# Fitting a minibinder to a mannose transporter subunit

The target is subunit IIAB of the mannose-specific PTS transporter from Gammaproteobacteria, part of a system that couples sugar uptake to phosphorylation. The sequence used may cover just one domain.

Target sequence: MIGIIVVGHINFASGLRSAVEAIAGEQSCVEYIDFIPGMSTEQLEIHIRQAVEKCQTGEGVLVFTDVAGGSPCNRATAVMSDYSDMRVITGSNLPMIANACLERDATNLDELASLIVELGHHSIGLIDINNFVTEDKPNDMNDGL

Starting binder, 63 residues: QSLVERAIERAEKRLREVMRERGGENDPQAIWYMALLLQMLEILLKILEEQRRRADDDDDDDQ

Predicted structure:
């Protein structure tokens, strides 16, 4: 089982935990780290290393971070340099993390990371009701009599 | 069989399973799970279509 770590600012990780568990149930080998006020970046890095060791099963660890260039991403990247079987994804959202939990048993680390990044790109969009409603609603339902 | 095609098959299997086991009940968690699976399936089908288009374009541009 590929280990999963979610790390982000304030309640990014714990907030996503609540949604993932409500949708997909409790998930084993998933660790959540909130980067809170008063925590140094060195302490954050230690928490990430501890989470890696806690959820590593020999199949690698996939880390999800909130924003590129933020301390969660920078510290996860620093930890990744010490592990050949760790990958870091930034710009994470709920569909990415939930689907990683569902798909990780059927893939290896690099396949999972690649699939989830591509899924993430497709999960973001501007909703345009006119393109979908016009084609899905023929005007023939109420011929009446 | 590609990685995306295998993921599509798994999503379809999970969707059929949850519909069979919980589809007749007012169960918010089952509803949210089915919605996630349907979104995933829609995305995977778009990815598969794009992969097929790139294969066709590469064949046309190879000269």

The site is mostly helical. It combines nonpolar target residues (A22, I23, A98, L102, L115, L119) with polar ones (N99, H122, S123) and the acidic E103, E111 and E118. The binder approaches it with two helices.

All structures and binding effects here are computed judgments from a model of the interface, not measurements. Each round tests one mutation on the template, meaning the best design so far.

## Round 1

Q: What does W32Y do in the binder's second helix?

A: Predicted binding is sharply reduced. W32 rests against target A22 and I23, and with tyrosine the model cannot place the binder reliably. The smaller, more polar ring may cover this nonpolar patch less well.

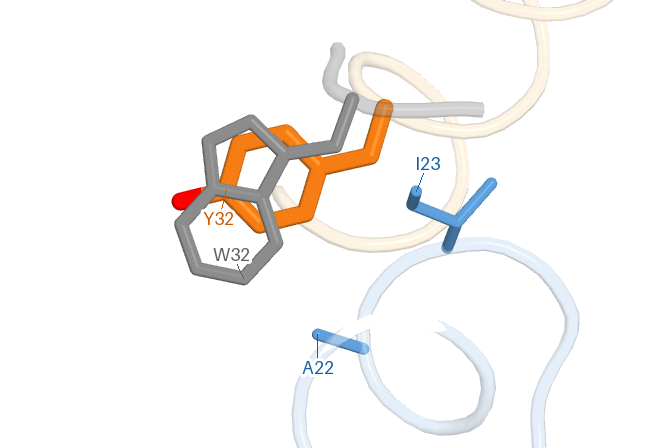
W32Y beside target A22 and I23, with the old side chain gray, the new one orange and target residues blue. Dashes in these pictures mark polar contacts in a single prediction; the text counts only contacts that most of the models share.

## Round 2

Q: How does the charge reversal K46E fare?

A: It comes out behind in the prediction. Both lysine and glutamate only graze target H122 from the second helix, so the contacts offer no explanation.

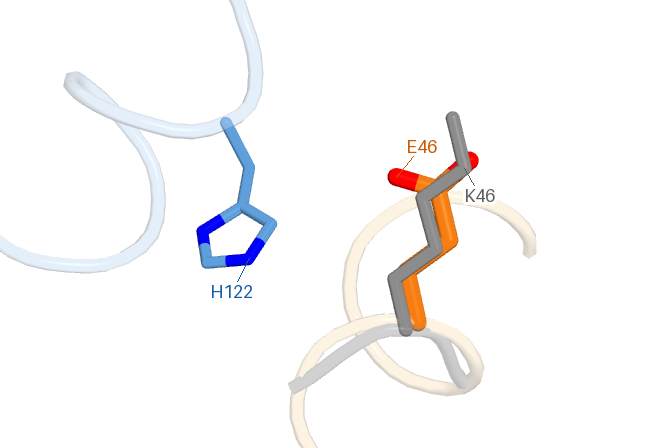
K46E with target H122.

## Round 3

Q: What happens with L37K, also in the second helix?

A: The modelled interaction gets weaker. Leucine just brushes target L102, whereas lysine leans on it, hydrogen-bonds to N99 and forms a salt bridge with E103. However, binder R14 loses its packing against L102. The lysine may be competing with that arginine, which already pairs with E103.

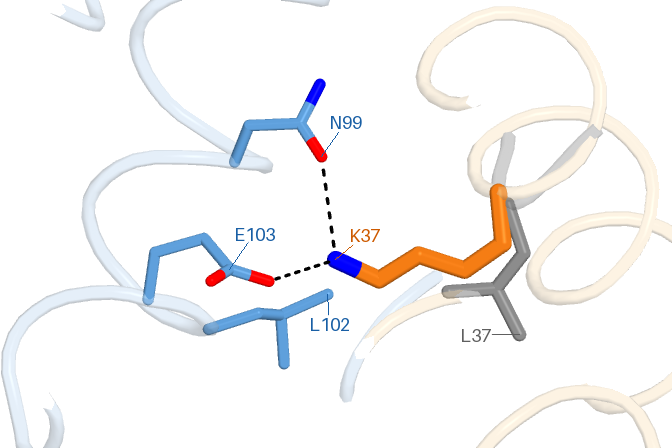
L37K with target N99, L102 and E103.

## Round 4

Q: What about a nonpolar side chain at position 46, with K46L?

A: Predicted binding drops steeply. Leucine skims target H122 much as lysine does, which leaves the loss unexplained. Both replacements remove a positive charge, so that charge may be useful against this acidic surface.

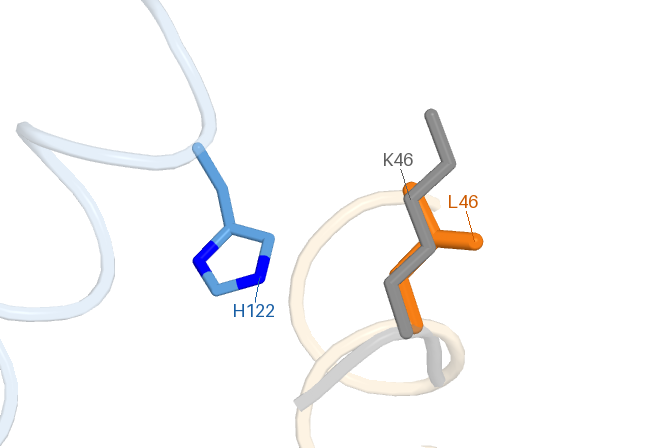
K46L with target H122.

## Round 5

Q: How does the binder respond to Q29E?

A: It falls far behind in the prediction. Q29 lies loosely along target E21 through G25, and the mutant has no dependable modelled position. Repulsion between the new negative charge and target E21 is a plausible cause.

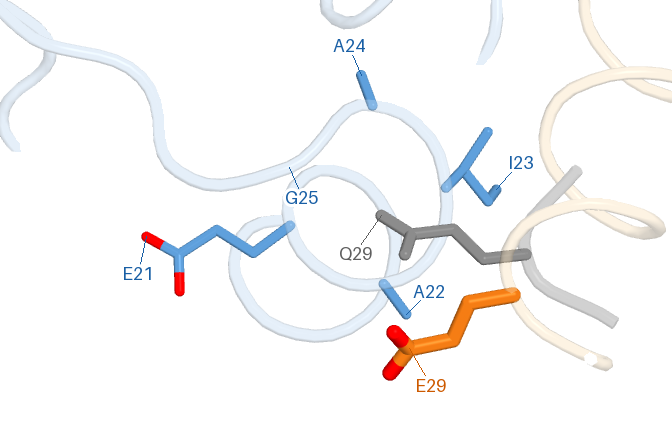
Q29E with target E21, A22, I23, A24 and G25.

## Round 6

Q: What does L3V do at the start of the first helix?

A: Predicted binding is essentially unchanged. Valine sits against target E111 just as leucine does, suggesting that a shorter nonpolar group suffices. The template keeps L3.

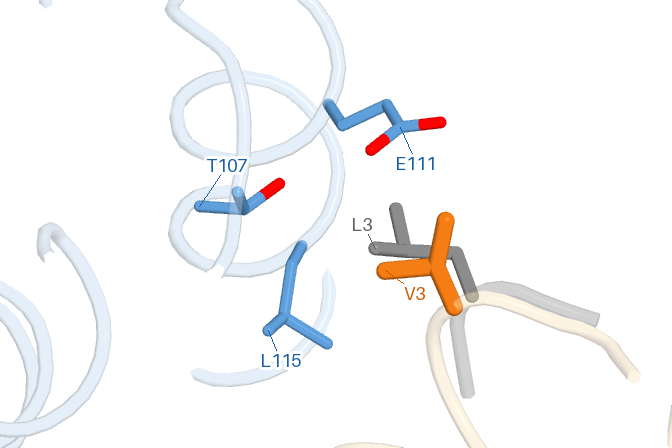
L3V with target T107, E111 and L115.

## Round 7

Q: What comes of shortening a second-helix amide with Q39N?

A: The prediction stays about level. The faint contact with target P95 disappears, while binder R54 gains a salt bridge to target E118. Glutamine's reach seems dispensable, but with no overall gain, Q39 stays.

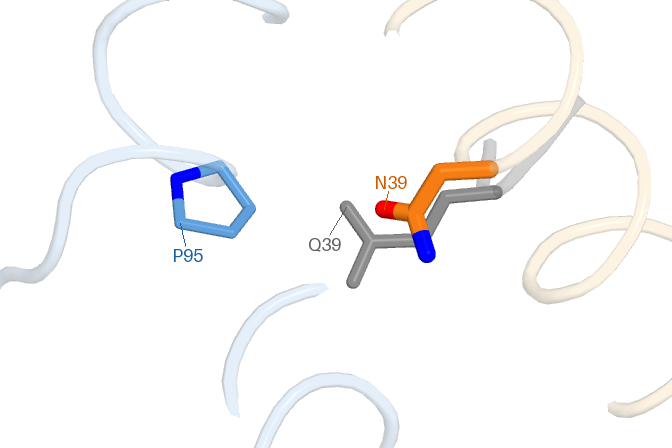
Q39N with target P95.

## Round 8

Q: And Q39L at the same position?

A: The modelled interaction weakens. Leucine, like glutamine, hardly reaches target P95, although binder Q29 gains a hydrogen bond to the backbone of target I23. A polar group may suit this lightly engaged position better than a greasy one.

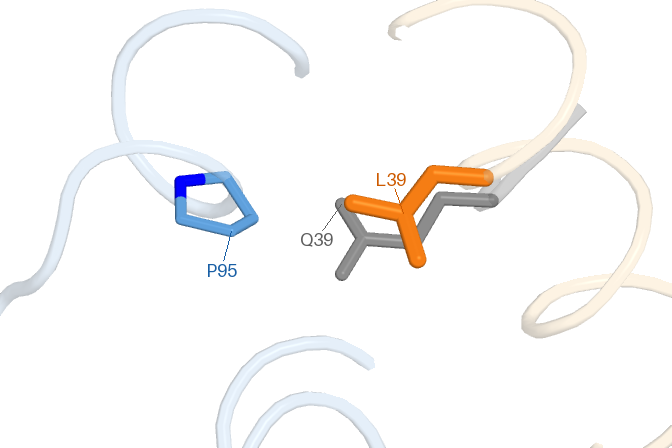
Q39L with target P95.

## Round 9

Q: What is the effect of I43Y?

A: Predicted binding is greatly reduced. I43, in the second helix, nestles against target L119, H122 and S123. With tyrosine the binder's placement becomes uncertain, perhaps because the long, rigid ring does not fit that space.

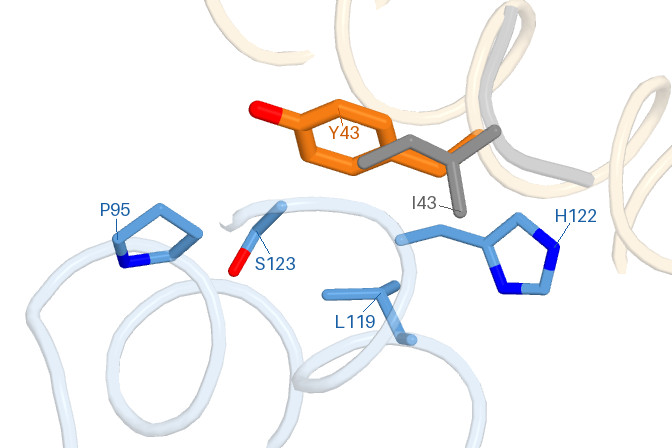
I43Y with target P95, L119, H122 and S123.

## Round 10

Q: How does an aliphatic side chain, W32I, compare with tryptophan?

A: It lands far behind in the prediction. As with tyrosine, no trustworthy arrangement of the complex emerges. Isoleucine is thoroughly nonpolar, so covering target A22 and I23 probably also takes tryptophan's breadth.

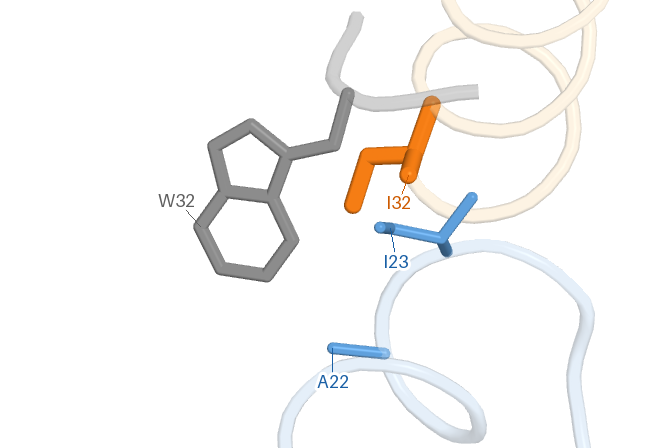
W32I with target A22 and I23.

## Round 11

Q: What happens when position 3 grows, with L3W?

A: The modelled interaction gets much weaker. Leucine's fit against target E111 gives way to an uncertain docking of the whole binder. Since valine is tolerated, excess bulk is the likely problem.

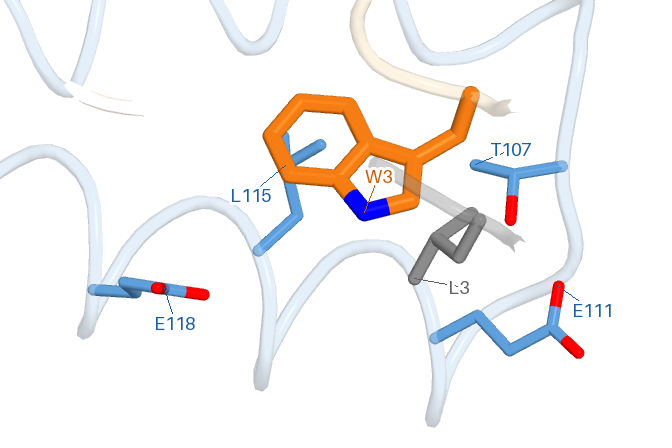
L3W with target T107, E111, L115 and E118.

## Round 12

Q: What does M40Q do in the middle of the second helix?

A: Predicted binding is improved. Methionine simply lies against target N99 and E103. Glutamine keeps the packing against N99 and hydrogen-bonds to both, while binder L36 gains contact with target L102. An amide probably suits these polar neighbours better than methionine's largely nonpolar chain. M40Q joins the template.

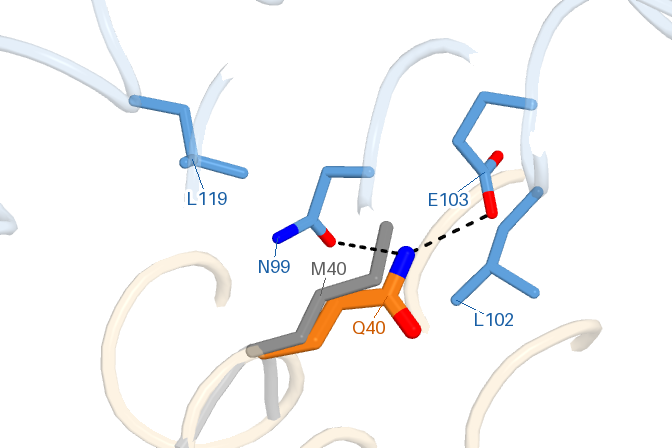
M40Q with target N99, L102, E103 and L119.

## Round 13

Q: How does I47N fare two turns along that helix?

A: Predicted binding falls heavily. I47 presses against target E118 and H122, and with asparagine the model finds no convincing fit. Even polar residues offer carbon surfaces, which isoleucine likely covers better. Asparagine is also a poorer helix former.

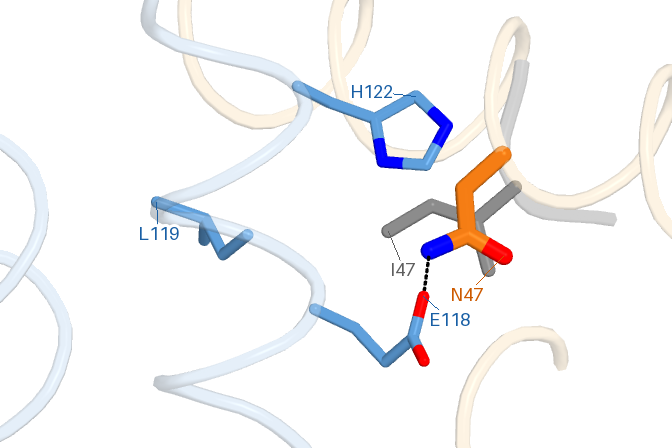
I47N with target E118, L119 and H122.

## Round 14

Q: What follows from V4W in the first helix?

A: The modelled interaction holds about steady. Valine only grazes target L115, while tryptophan lies against L115 and E118. Elsewhere, binder L37 gains packing against target L102, but I43 loses it against H122. These changes may cancel, and the template keeps V4.

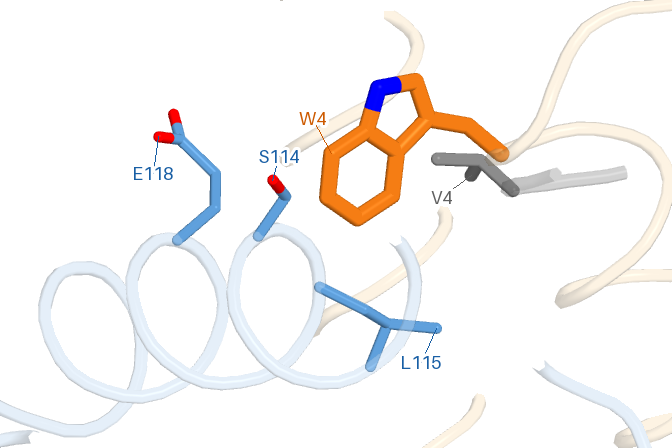
V4W with target S114, L115 and E118.

## Round 15

Q: What about A7V, one turn further on?

A: It comes out ahead in the prediction. Alanine scarcely reaches target E103 and L115, whereas valine settles against E103. Binder L3 adds contacts with target T107 and L115, and R10 hydrogen-bonds to the backbone of L102. The R6 salt bridge to target E111 is lost, as is the packing of L36 against L102. Valine may fill a small gap and reseat the first helix. The template now carries M40Q and A7V.

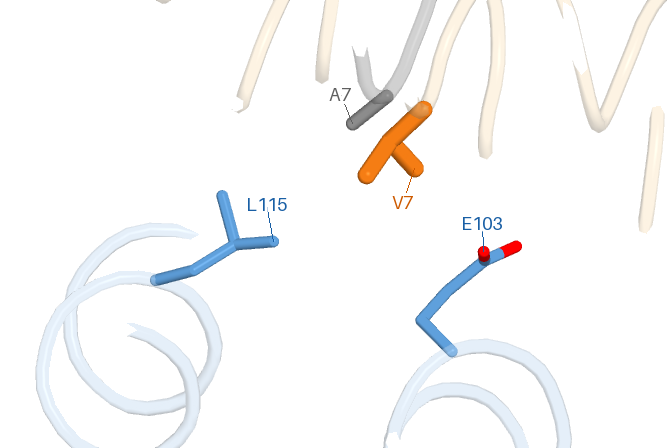
A7V with target E103 and L115.

## Round 16

Q: What does A11T do further along the first helix?

A: Predicted binding is reduced. Alanine makes no lasting contact with the target, and threonine only brushes E103. That says little about the cause, though threonine's lower helix preference could contribute.

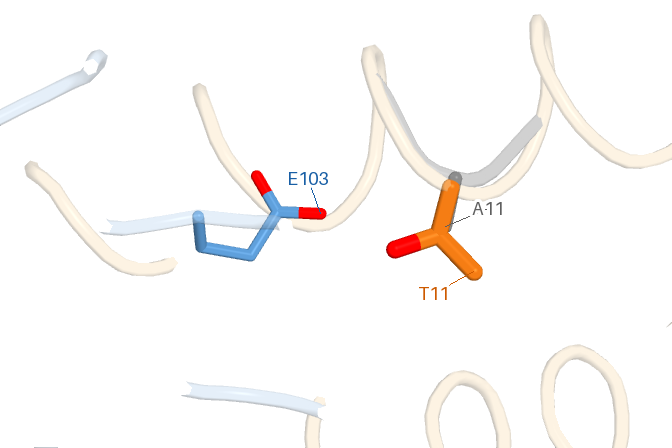
A11T with target E103.

## Round 17

Q: What happens with G23P in the binder's connecting loop?

A: The prediction shows no real change. Neither residue engages the target consistently, and the loop apparently accommodates proline's rigidity. Glycine stays in the template.

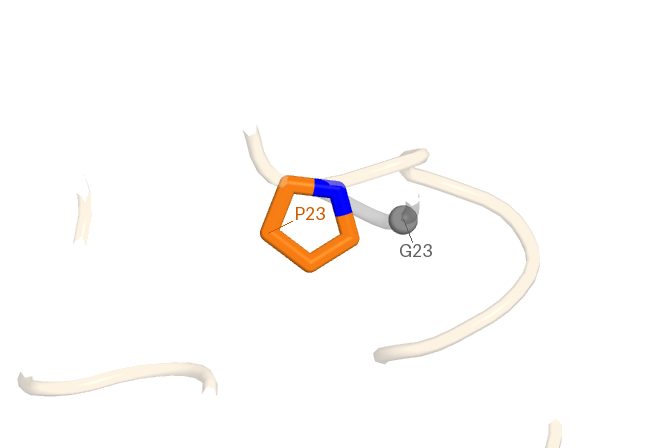
G23P, with no target residue close enough to be drawn.

## Round 18

Q: What is the result of trimming one carbon with I43V?

A: The modelled interaction gets weaker. Valine retains target L119 and H122 but no longer packs against S123. Together with the tyrosine result, this suggests a space closely matched to isoleucine.

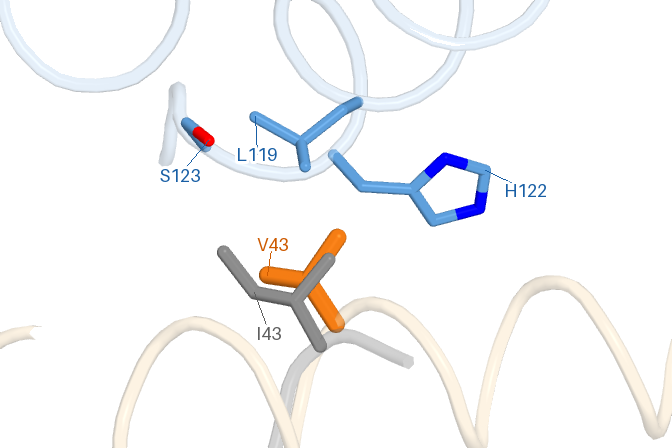
I43V with target L119, H122 and S123.

## Round 19

Q: How does Q39P fare?

A: It trails far behind in the prediction. Glutamine's light contacts with target P95 and S123 vanish, and the interface shifts. Binder V7, Y33 and I47 gain packing against target L115, I23 and L119, respectively. Meanwhile W32 loses I23, Y33 loses L102, and R10 loses a salt bridge to D105. Proline lacks the backbone NH needed mid-helix, so it probably distorts the second helix.

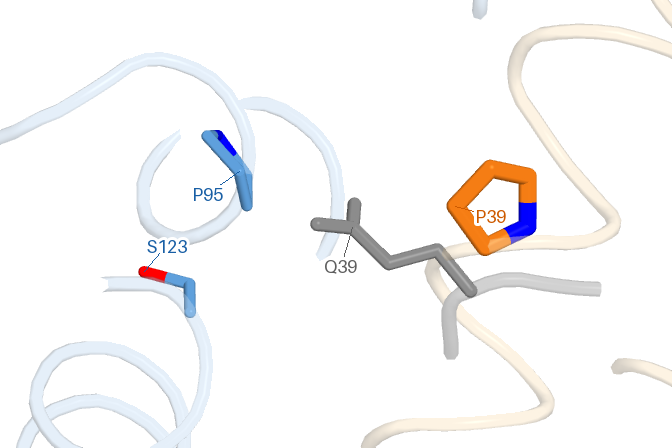
Q39P with target P95 and S123.

## The final design

The best design overall is the round 15 template, carrying M40Q and A7V. It comes out far ahead of the start in the prediction, and its interface is modelled with confidence.

Final sequence: QSLVERVIERAEKRLREVMRERGGENDPQAIWYMALLLQQLEILLKILEEQRRRADDDDDDDQ

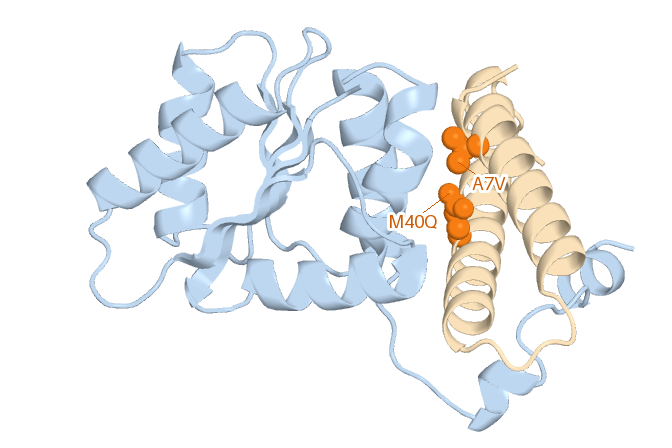
The whole final complex, with the target pale blue, the binder pale orange and the side chains that differ from the start as orange spheres.

## What this target wants

Along the binder's second helix, the predictions favor tryptophan at 32 over target A22 and I23, isoleucine at 43 against L119, H122 and S123, and isoleucine at 47 against E118 and H122. Position 40 does better with glutamine, which hydrogen-bonds to target N99 and E103. Lysine is preferred at 46, and a polar amide at 39. Binder Y33 and L36 add nonpolar contacts, though neither is varied here.

Along the first helix, the predictions favor a modest nonpolar residue at 3, valine at 7 and alanine at 11. Binder R10 and R14, also untested, pair with target E103 and hydrogen-bond to the backbone of L102.

The changes to avoid, going by the predictions, are large rings at 3 or 43, smaller side chains at 32 or 43, asparagine at 47, glutamate at 29, lysine at 37, and leucine or proline at 39. A new contact is best judged together with what it displaces across the rest of the interface.